Researcher: The target is a bacterial FMN reductase: MTNSSPRILGIGGGTRPGSSAERYLQLALSAAEKAGATTTFLGAHSLRLPLYEPSAAADGAAQQLVEELRRADGIIIASPGYHGTVSGFMKNALDYAEETRSDKRPYFSERAVGCMAVAGGWQAAVGTMASLREIVHALRGWPTPMGVAINISEAPLDSVGACQSTSVVQQIQLMASQVVEFANLSTHRQL

The starting minibinder is: GVEELAEKIAKRVKKLPEIDKKYVALLAKRYANMAKEKFPGDEEAQAEYVLKKVDEIVKEYEQ

Predicted structure:
């Protein structure tokens, strides 16, 4: 009954399809699938949401996001870095977790969360990744020990969307495996 | 079935640059997996779901 593959929700990207953050999220979701997970992807179109307001009627995209947060056994978040932290686009999407405040698993409770930050320089990438981990912690999630800060100037994606940096690929694989392993332990009660 | 869906997707992305065609193809595979979960056993609903998502993405590229 609970022996199905864990469900890993990926949310991320910029305001347009095909951003570097969105493409790096795809690599992380592929790694989670190789580790045995079923994945769900919510990118630019799915995260184009009204500014979050409690008690406002939710539209279809907001309803989808909240439902996927409820279903997820684990989460991977990929944000661009803007002005020292996550993008406003990403933060607005994450604020919708408030709609789960009265659930049996409110916010990110009982889920590991893989954090990815993508920026044009190391200071921005590392700072954004640290901020994302703080947000996850505030939402009662378990940030995985491996978080991935990506300096796109040194780890650009090639013309087919592959990353040529062995180190970045290995970090993404480790992070995804940590998310999947936690999800398996929490859903299957395995050691 | 799968060949027909792939042809419909190819037509929708025909005018995009090659790198974006490849990315939309990746997204279509993800939406197909999601569609199988949302509409188990209903291949017509699955295909409709995927094509709707592809249409939404292509519109954002055109704007």
């Amino acid at each position: 009954m609970t022996n199905s593959s864990p469900r890993i929700l990926g949310i991320g990207g910029g305001t347009r399809p095909g951003s570097s953050a969105e493409r790096y999220l795809q690599l992380a979701l592929s790694a989670a699938e190789k580790a045995g997970a079923t994945t769900t992807f919510l990118g630019a179109h799915s995260l184009r949401l009204p500014l979050y307001e409690p008690s406002a009627a939710a539209d279809g995209a907001a309803q989808q996001l909240v439902e996927e947060l409820r279903r997820a056994d684990g989460i991977i978040i990929a944000s661009p870095g803007y002005h020292g932290t996550v993008s406003g686009f990403m933060k607005n999407a994450l604020d919708y977790a408030e709609e789960t405040r009265s659930d049996k698993r409110p916010y990110f409770s009982e889920r590991a969360v893989g954090c990815m930050a993508v920026a044009g320089g190391w200071q921005a990438a590392v700072g954004t990744m640290a901020s994302l981990r703080e947000i996850v912690h505030a939402l009662r999630g378990w940030p995985t020990p491996m978080g991935v800060a990506i300096n796109i100037s040194e780890a650009p994606l090639d013309s087919v969307g592959a990353c040529q940096s062995t180190s970045v690929v290995q970090q993404i694989q480790l992070m995804a495996s940590q998310v999947v392993e936690f999800a398996n332990l929490s859903t299957h009660r395995q050691l | 079935g799968v060949e027909e869906l792939a042809e419909k997707i190819a037509k929708r992305v025909k005018k995009l640059p090659e790198i974006d065609k490849k990315y939309v193809a990746l997204l279509a595979k993800r939406y197909a997996n999601m569609a199988k979960e949302k509409f188990p056993g209903d291949e017509e609903a699955q295909a409709e779901y995927v094509l709707k998502k592809v249409d939404e993405i292509v519109k954002e590229y055109e704007q």

All structures and effects on binding here are inferred from computed predictions, not measured.

If the binder acquires L27→Y, which way does binding move?

Modeller: Downward, the prediction says. Binder L27, in the second helix, rests against target Q26 and F41. With tyrosine, no reliable bound arrangement emerges, which suggests that a large ring with a polar tip fits this spot poorly.

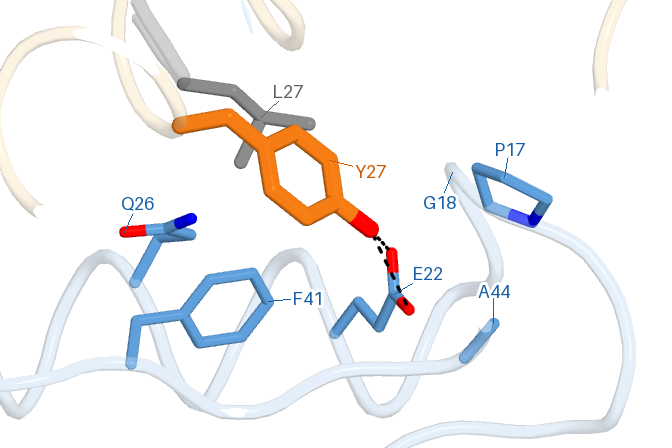
Binder change L27→Y near target Q26 and F41, with the old side chain gray, the new one orange and target residues blue. In every panel, a dashed line is a polar contact in that particular model; a bond that most other predictions lack is treated as absent in the text.

Researcher: Which direction does affinity take with R30→S + K53→S?

Modeller: Predicted affinity falls. Binder R30 hydrogen-bonds to target Q26, S30 and T39, lies against L29 and F41, and forms a salt bridge with E33. Binder K53 only grazes target Q64. The candidate has no dependable placement. Losing arginine's reach and charge is the likelier cause, though the changes come together.

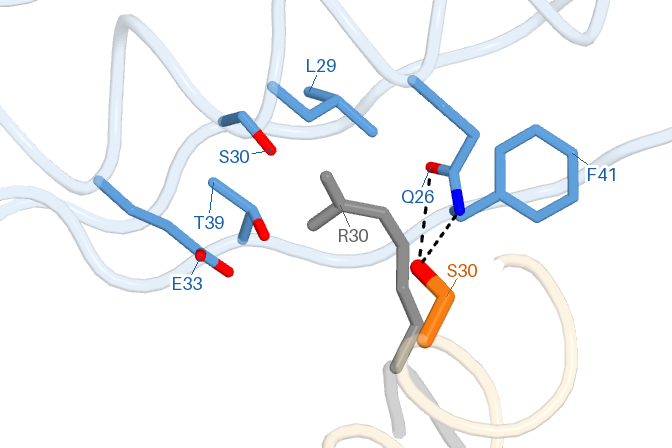
Binder R30→S with target Q26, L29, S30, E33, T39 and F41.

Researcher: Should Y23→Q + Y31→F count as a gain of binding?

Modeller: No, it is predicted to lose binding. Binder Y23 lies across target G18, E22, R23 and Q26, hydrogen-bonding to E22 and Q26, while binder Y31 just brushes target F41. How the candidate would dock is unclear. Glutamine can hydrogen-bond, but probably cannot replace the ring's broad surface.

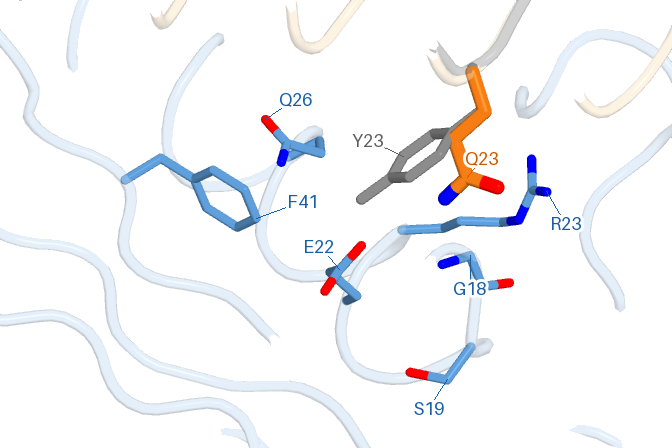
Binder Y23→Q, overlaid on the earlier pose, near target E22, R23 and Q26.

Researcher: Would Y61→I be a step backward?

Modeller: More like standing still, as modelled. Binder Y61, in the third helix, leans on target P17. Isoleucine hardly reaches that proline, and binder E60 loses its hydrogen bond to target H45. Neither contact seems decisive, and the starting design remains the current lead.

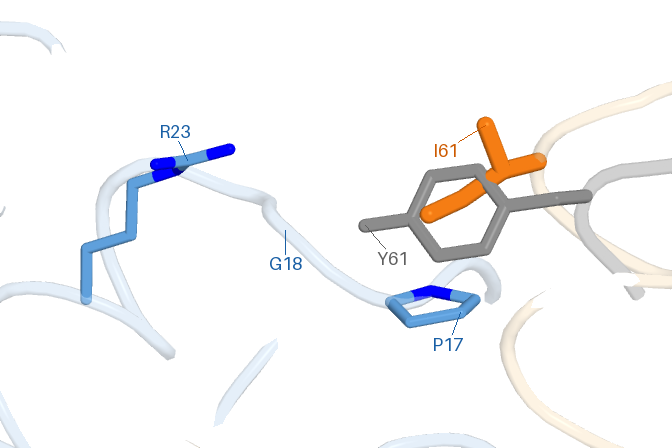
Binder Y61→I beside target P17, G18 and R23.

Researcher: What does Y23→K + E37→T do to binding?

Modeller: Decline, by prediction. Besides removing the binder's Y23 ring, this gives up E37, which forms salt bridges with target R7 and R71 and touches T38. No convincing complex results. Threonine cannot pair charges with those arginines, and lysine may be repelled by target R23, so either change could be responsible.

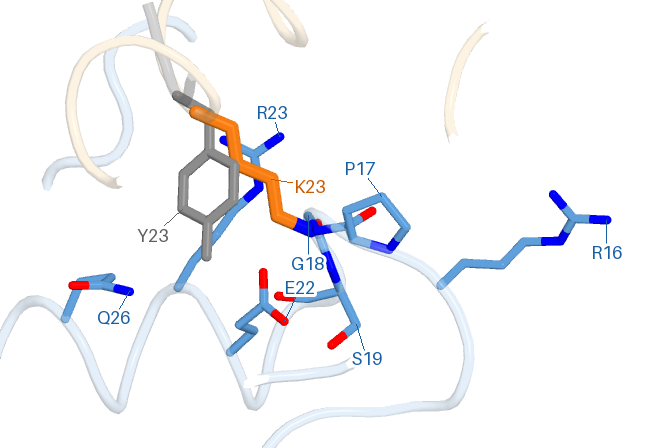
Binder Y23→K, overlaid on the earlier pose, near target E22, R23 and Q26.

Researcher: Can M34→S out-bind the current lead?

Modeller: No, the prediction is roughly a tie. Binder M34 sits against T40 on a target strand, whereas the shorter serine makes no lasting contact. Methionine's packing apparently adds little, and the current lead stays.

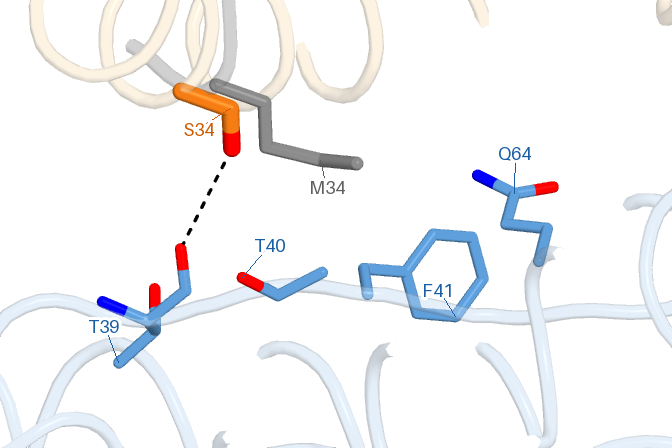
Binder M34→S near target T39, T40 and F41.

Researcher: Suppose the current lead takes on L27→F + I57→L. Where does binding go?

Modeller: Down, most likely. Binder L27 meets target Q26 and F41, and binder I57 meets target P17. Both replacements are hydrophobic, yet the model finds no trustworthy fit. As with tyrosine, a ring at binder position 27 may be too bulky, although reshaping position 57 could contribute.

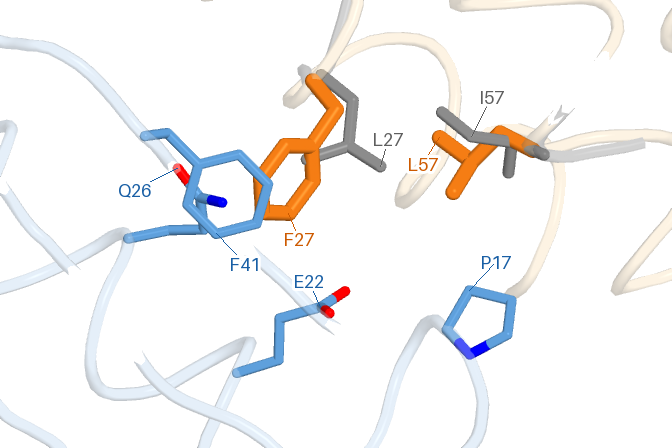
Binder L27→F + I57→L, overlaid on the earlier pose, near target P17, Q26 and F41.

Researcher: How does affinity shift with R30→G + E37→K?

Modeller: It is expected to drop, and the binder's position becomes uncertain. Glycine removes the side chain linking the target's helix to its strand, and tends to loosen the binder's own helix. Lysine puts a positive charge where glutamate paired with target R7 and R71. Both are plausible causes.

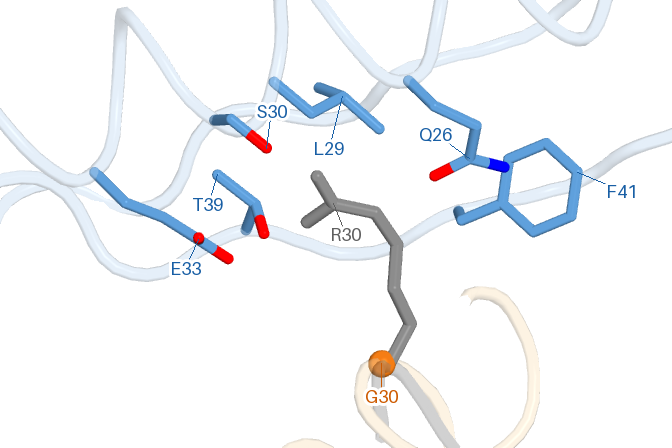
Binder R30→G, overlaid on the earlier pose, near target Q26, E33 and T39.

Researcher: Is Y23→L + Y31→F a gain-of-binding candidate?

Modeller: No, modelled binding weakens, with no clear docking. Leucine offers hydrophobic surface but cannot make binder Y23's hydrogen bonds to target E22 and Q26. That seems the larger loss, but Y31→F also accompanied the glutamine substitution and cannot be cleared.

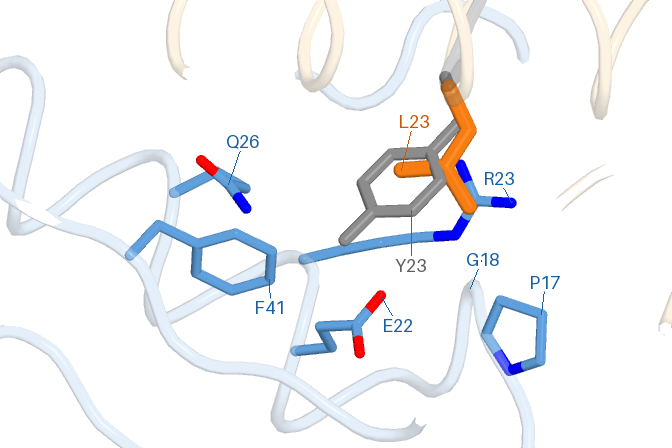
Binder Y23→L, overlaid on the earlier pose, near target E22, R23 and Q26.

Researcher: Would L27→N + R30→F set the binder back?

Modeller: Yes, predicted binding worsens, and no bound geometry is well supported. Asparagine brings a polar group to leucine's spot against target F41. Phenylalanine has neither the charge for target E33 nor donors for Q26, S30 and T39. Each may be mismatched to its surroundings.

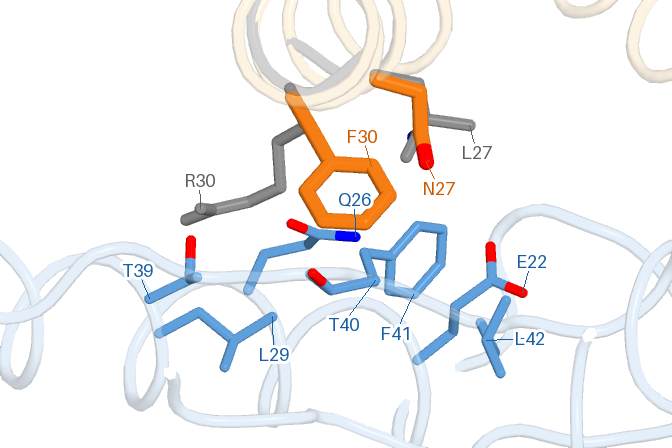
Binder L27→N + R30→F, overlaid on the earlier pose, near target Q26, L29, T39 and F41.

Researcher: What verdict describes the effect of E60→D?

Modeller: Improvement, as computed. Binder E60 touches target P17 and H45, hydrogen-bonds to H45 and forms a salt bridge with R48. Aspartate keeps all of this and adds a backbone hydrogen bond with target R16. The shorter acid may let the helix settle more snugly against that loop. This candidate becomes the current lead.

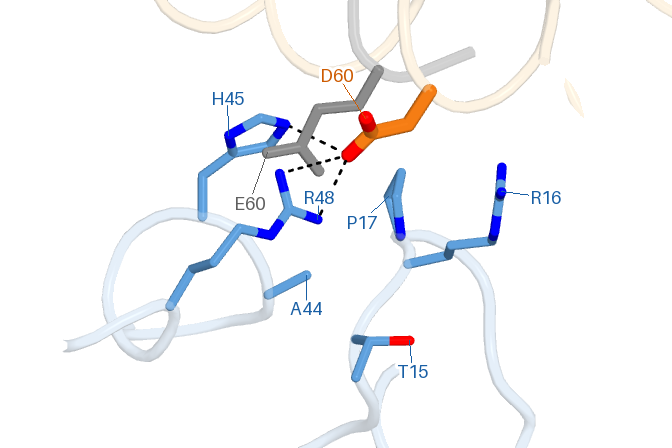
Binder E60→D with target R16, P17, H45 and R48.

Researcher: Can R30→F + K53→Y beat the current lead?

Modeller: No, it is predicted to fall far short, without a credible bound structure. Binder K53 only skims target S46 here, so suspicion again falls on losing binder R30's hydrogen bonds and its salt bridge with target E33. An effect of the added tyrosine remains possible.

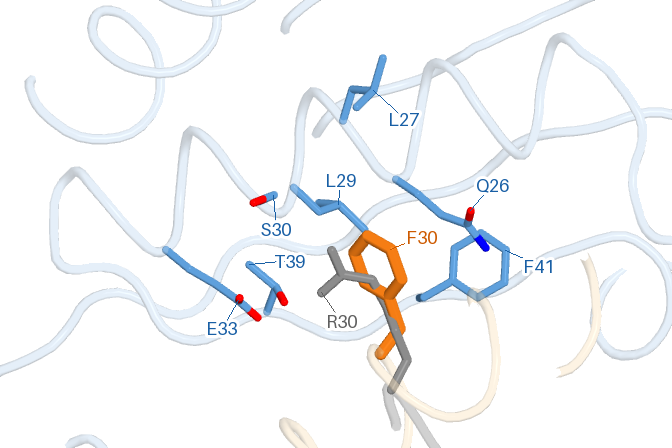
Binder R30→F with target Q26, S30, E33, T39 and F41.

Researcher: If the current lead acquires I19→E + M34→E, which way does binding move?

Modeller: Upward, most likely. Binder I19 rested on target S159, and glutamate there forms a salt bridge with target R23. Binder M34 lay against target T40 and F41; its glutamate keeps the T40 contact and hydrogen-bonds to the backbone of F41. These polar links appear to outweigh losing binder I57's contact with target P17 and binder D60's bond with target R16. Neither change can take sole credit, and both carry forward.

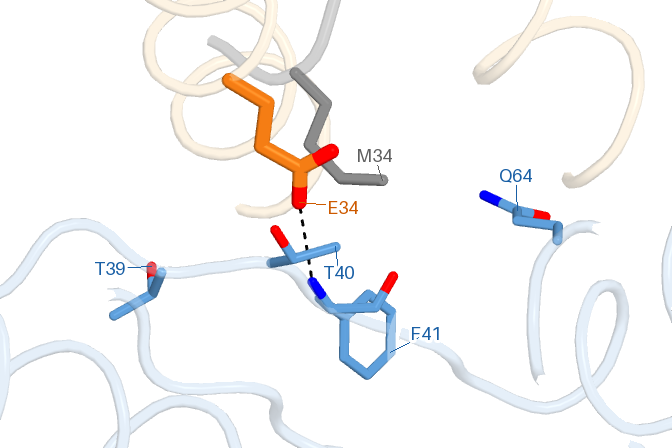
Binder M34→E beside target T39, T40 and F41.

Researcher: Which direction does affinity take with Y23→H + D60→R?

Modeller: Sharply downward in the prediction, with no settled placement. Histidine is smaller than binder Y23 and may not reach target E22 in the same way. Arginine replaces the acid paired with target R48, probably turning attraction into repulsion. Their shares cannot be separated.

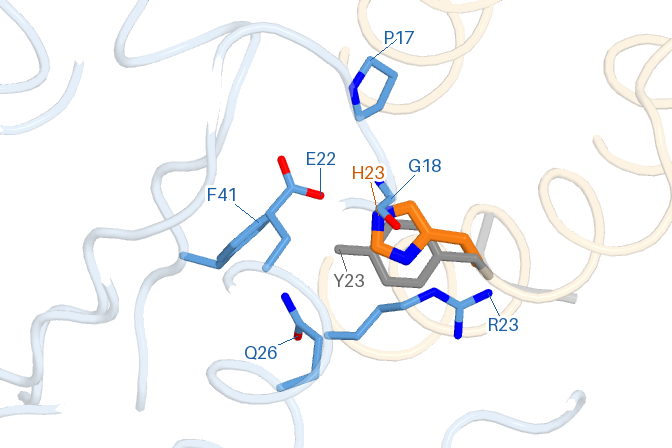
Binder Y23→H, overlaid on the earlier pose, near target E22, R23 and Q26.

Researcher: Should R30→L + Y61→L be considered a gain?

Modeller: No, a large loss is predicted, and the docking is unresolved. Leucine might mimic binder R30's packing on target L29 and F41, but none of its polar bonds. Binder Y61, against target P17, tolerated isoleucine earlier, which points toward position 30 as the main cause.

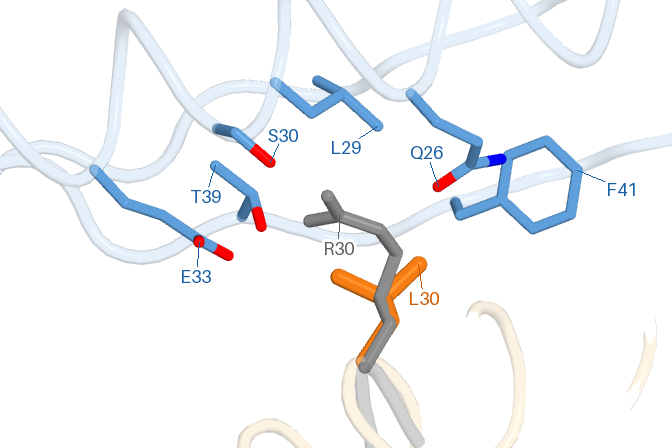
Binder R30→L, overlaid on the earlier pose, near target L29, E33 and F41.

Researcher: Would K21→Q + K22→L be a step backward?

Modeller: No, a predicted step forward, and both changes are kept. Binder position 21 makes no persistent target contact before or after, and position 22 only grazes target S159 and V160 either way, so direct contacts do not explain it. Binder Y23 does regain a hydrogen bond to target Q26 that had lapsed, perhaps through a small shift of the helix.

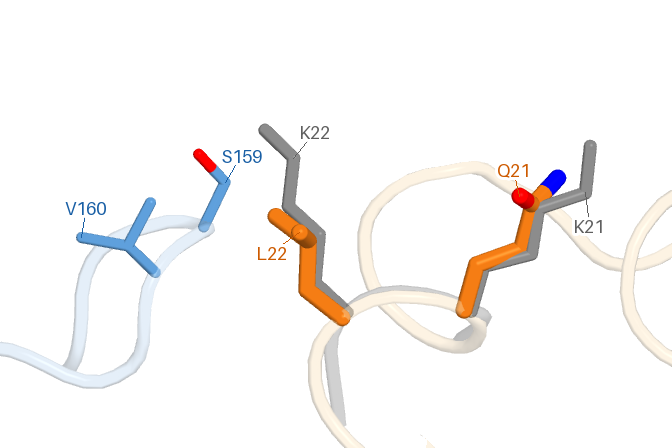
Binder K21→Q + K22→L near target S159 and V160.

Researcher: Which design is best overall, and what does this target want?

Modeller: The best carries I19→E + K21→Q + K22→L + M34→E + E60→D. It is predicted to bind far better than the start, with a confidently modelled interface: GVEELAEKIAKRVKKLPEEDQLYVALLAKRYANEAKEKFPGDEEAQAEYVLKKVDEIVKDYEQ

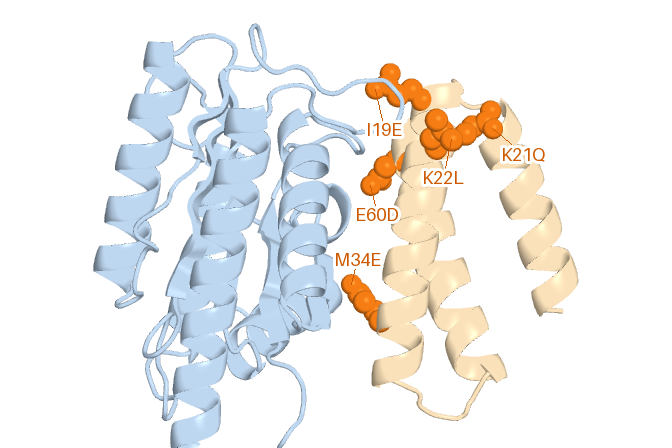
The final complex, with the target pale blue, the binder pale orange and side chains that differ from the start as orange spheres.

The predictions favor keeping the core of the binder's second helix. Y23 offers a ring and hydroxyl to target E22 and Q26, L27 sets a moderate-sized hydrophobic group against target F41, and R30 reaches target Q26, S30, T39 and E33. Every candidate altering one of these fares worse, though only L27→Y does so as a lone change.

Around that core, the predictions favor acids: binder E19 facing target R23, E37 facing R7, D60 facing H45 and R48, and E34 accepting a hydrogen bond from the backbone of target F41. Binder positions 34 and 61 tolerate smaller side chains, and the neutral pair Q21 and L22 is preferred to lysines. They argue against rings at binder position 27, giving up Y23 or R30 and, more tentatively, positive charges at 37 or 60, where the target presents its own arginines.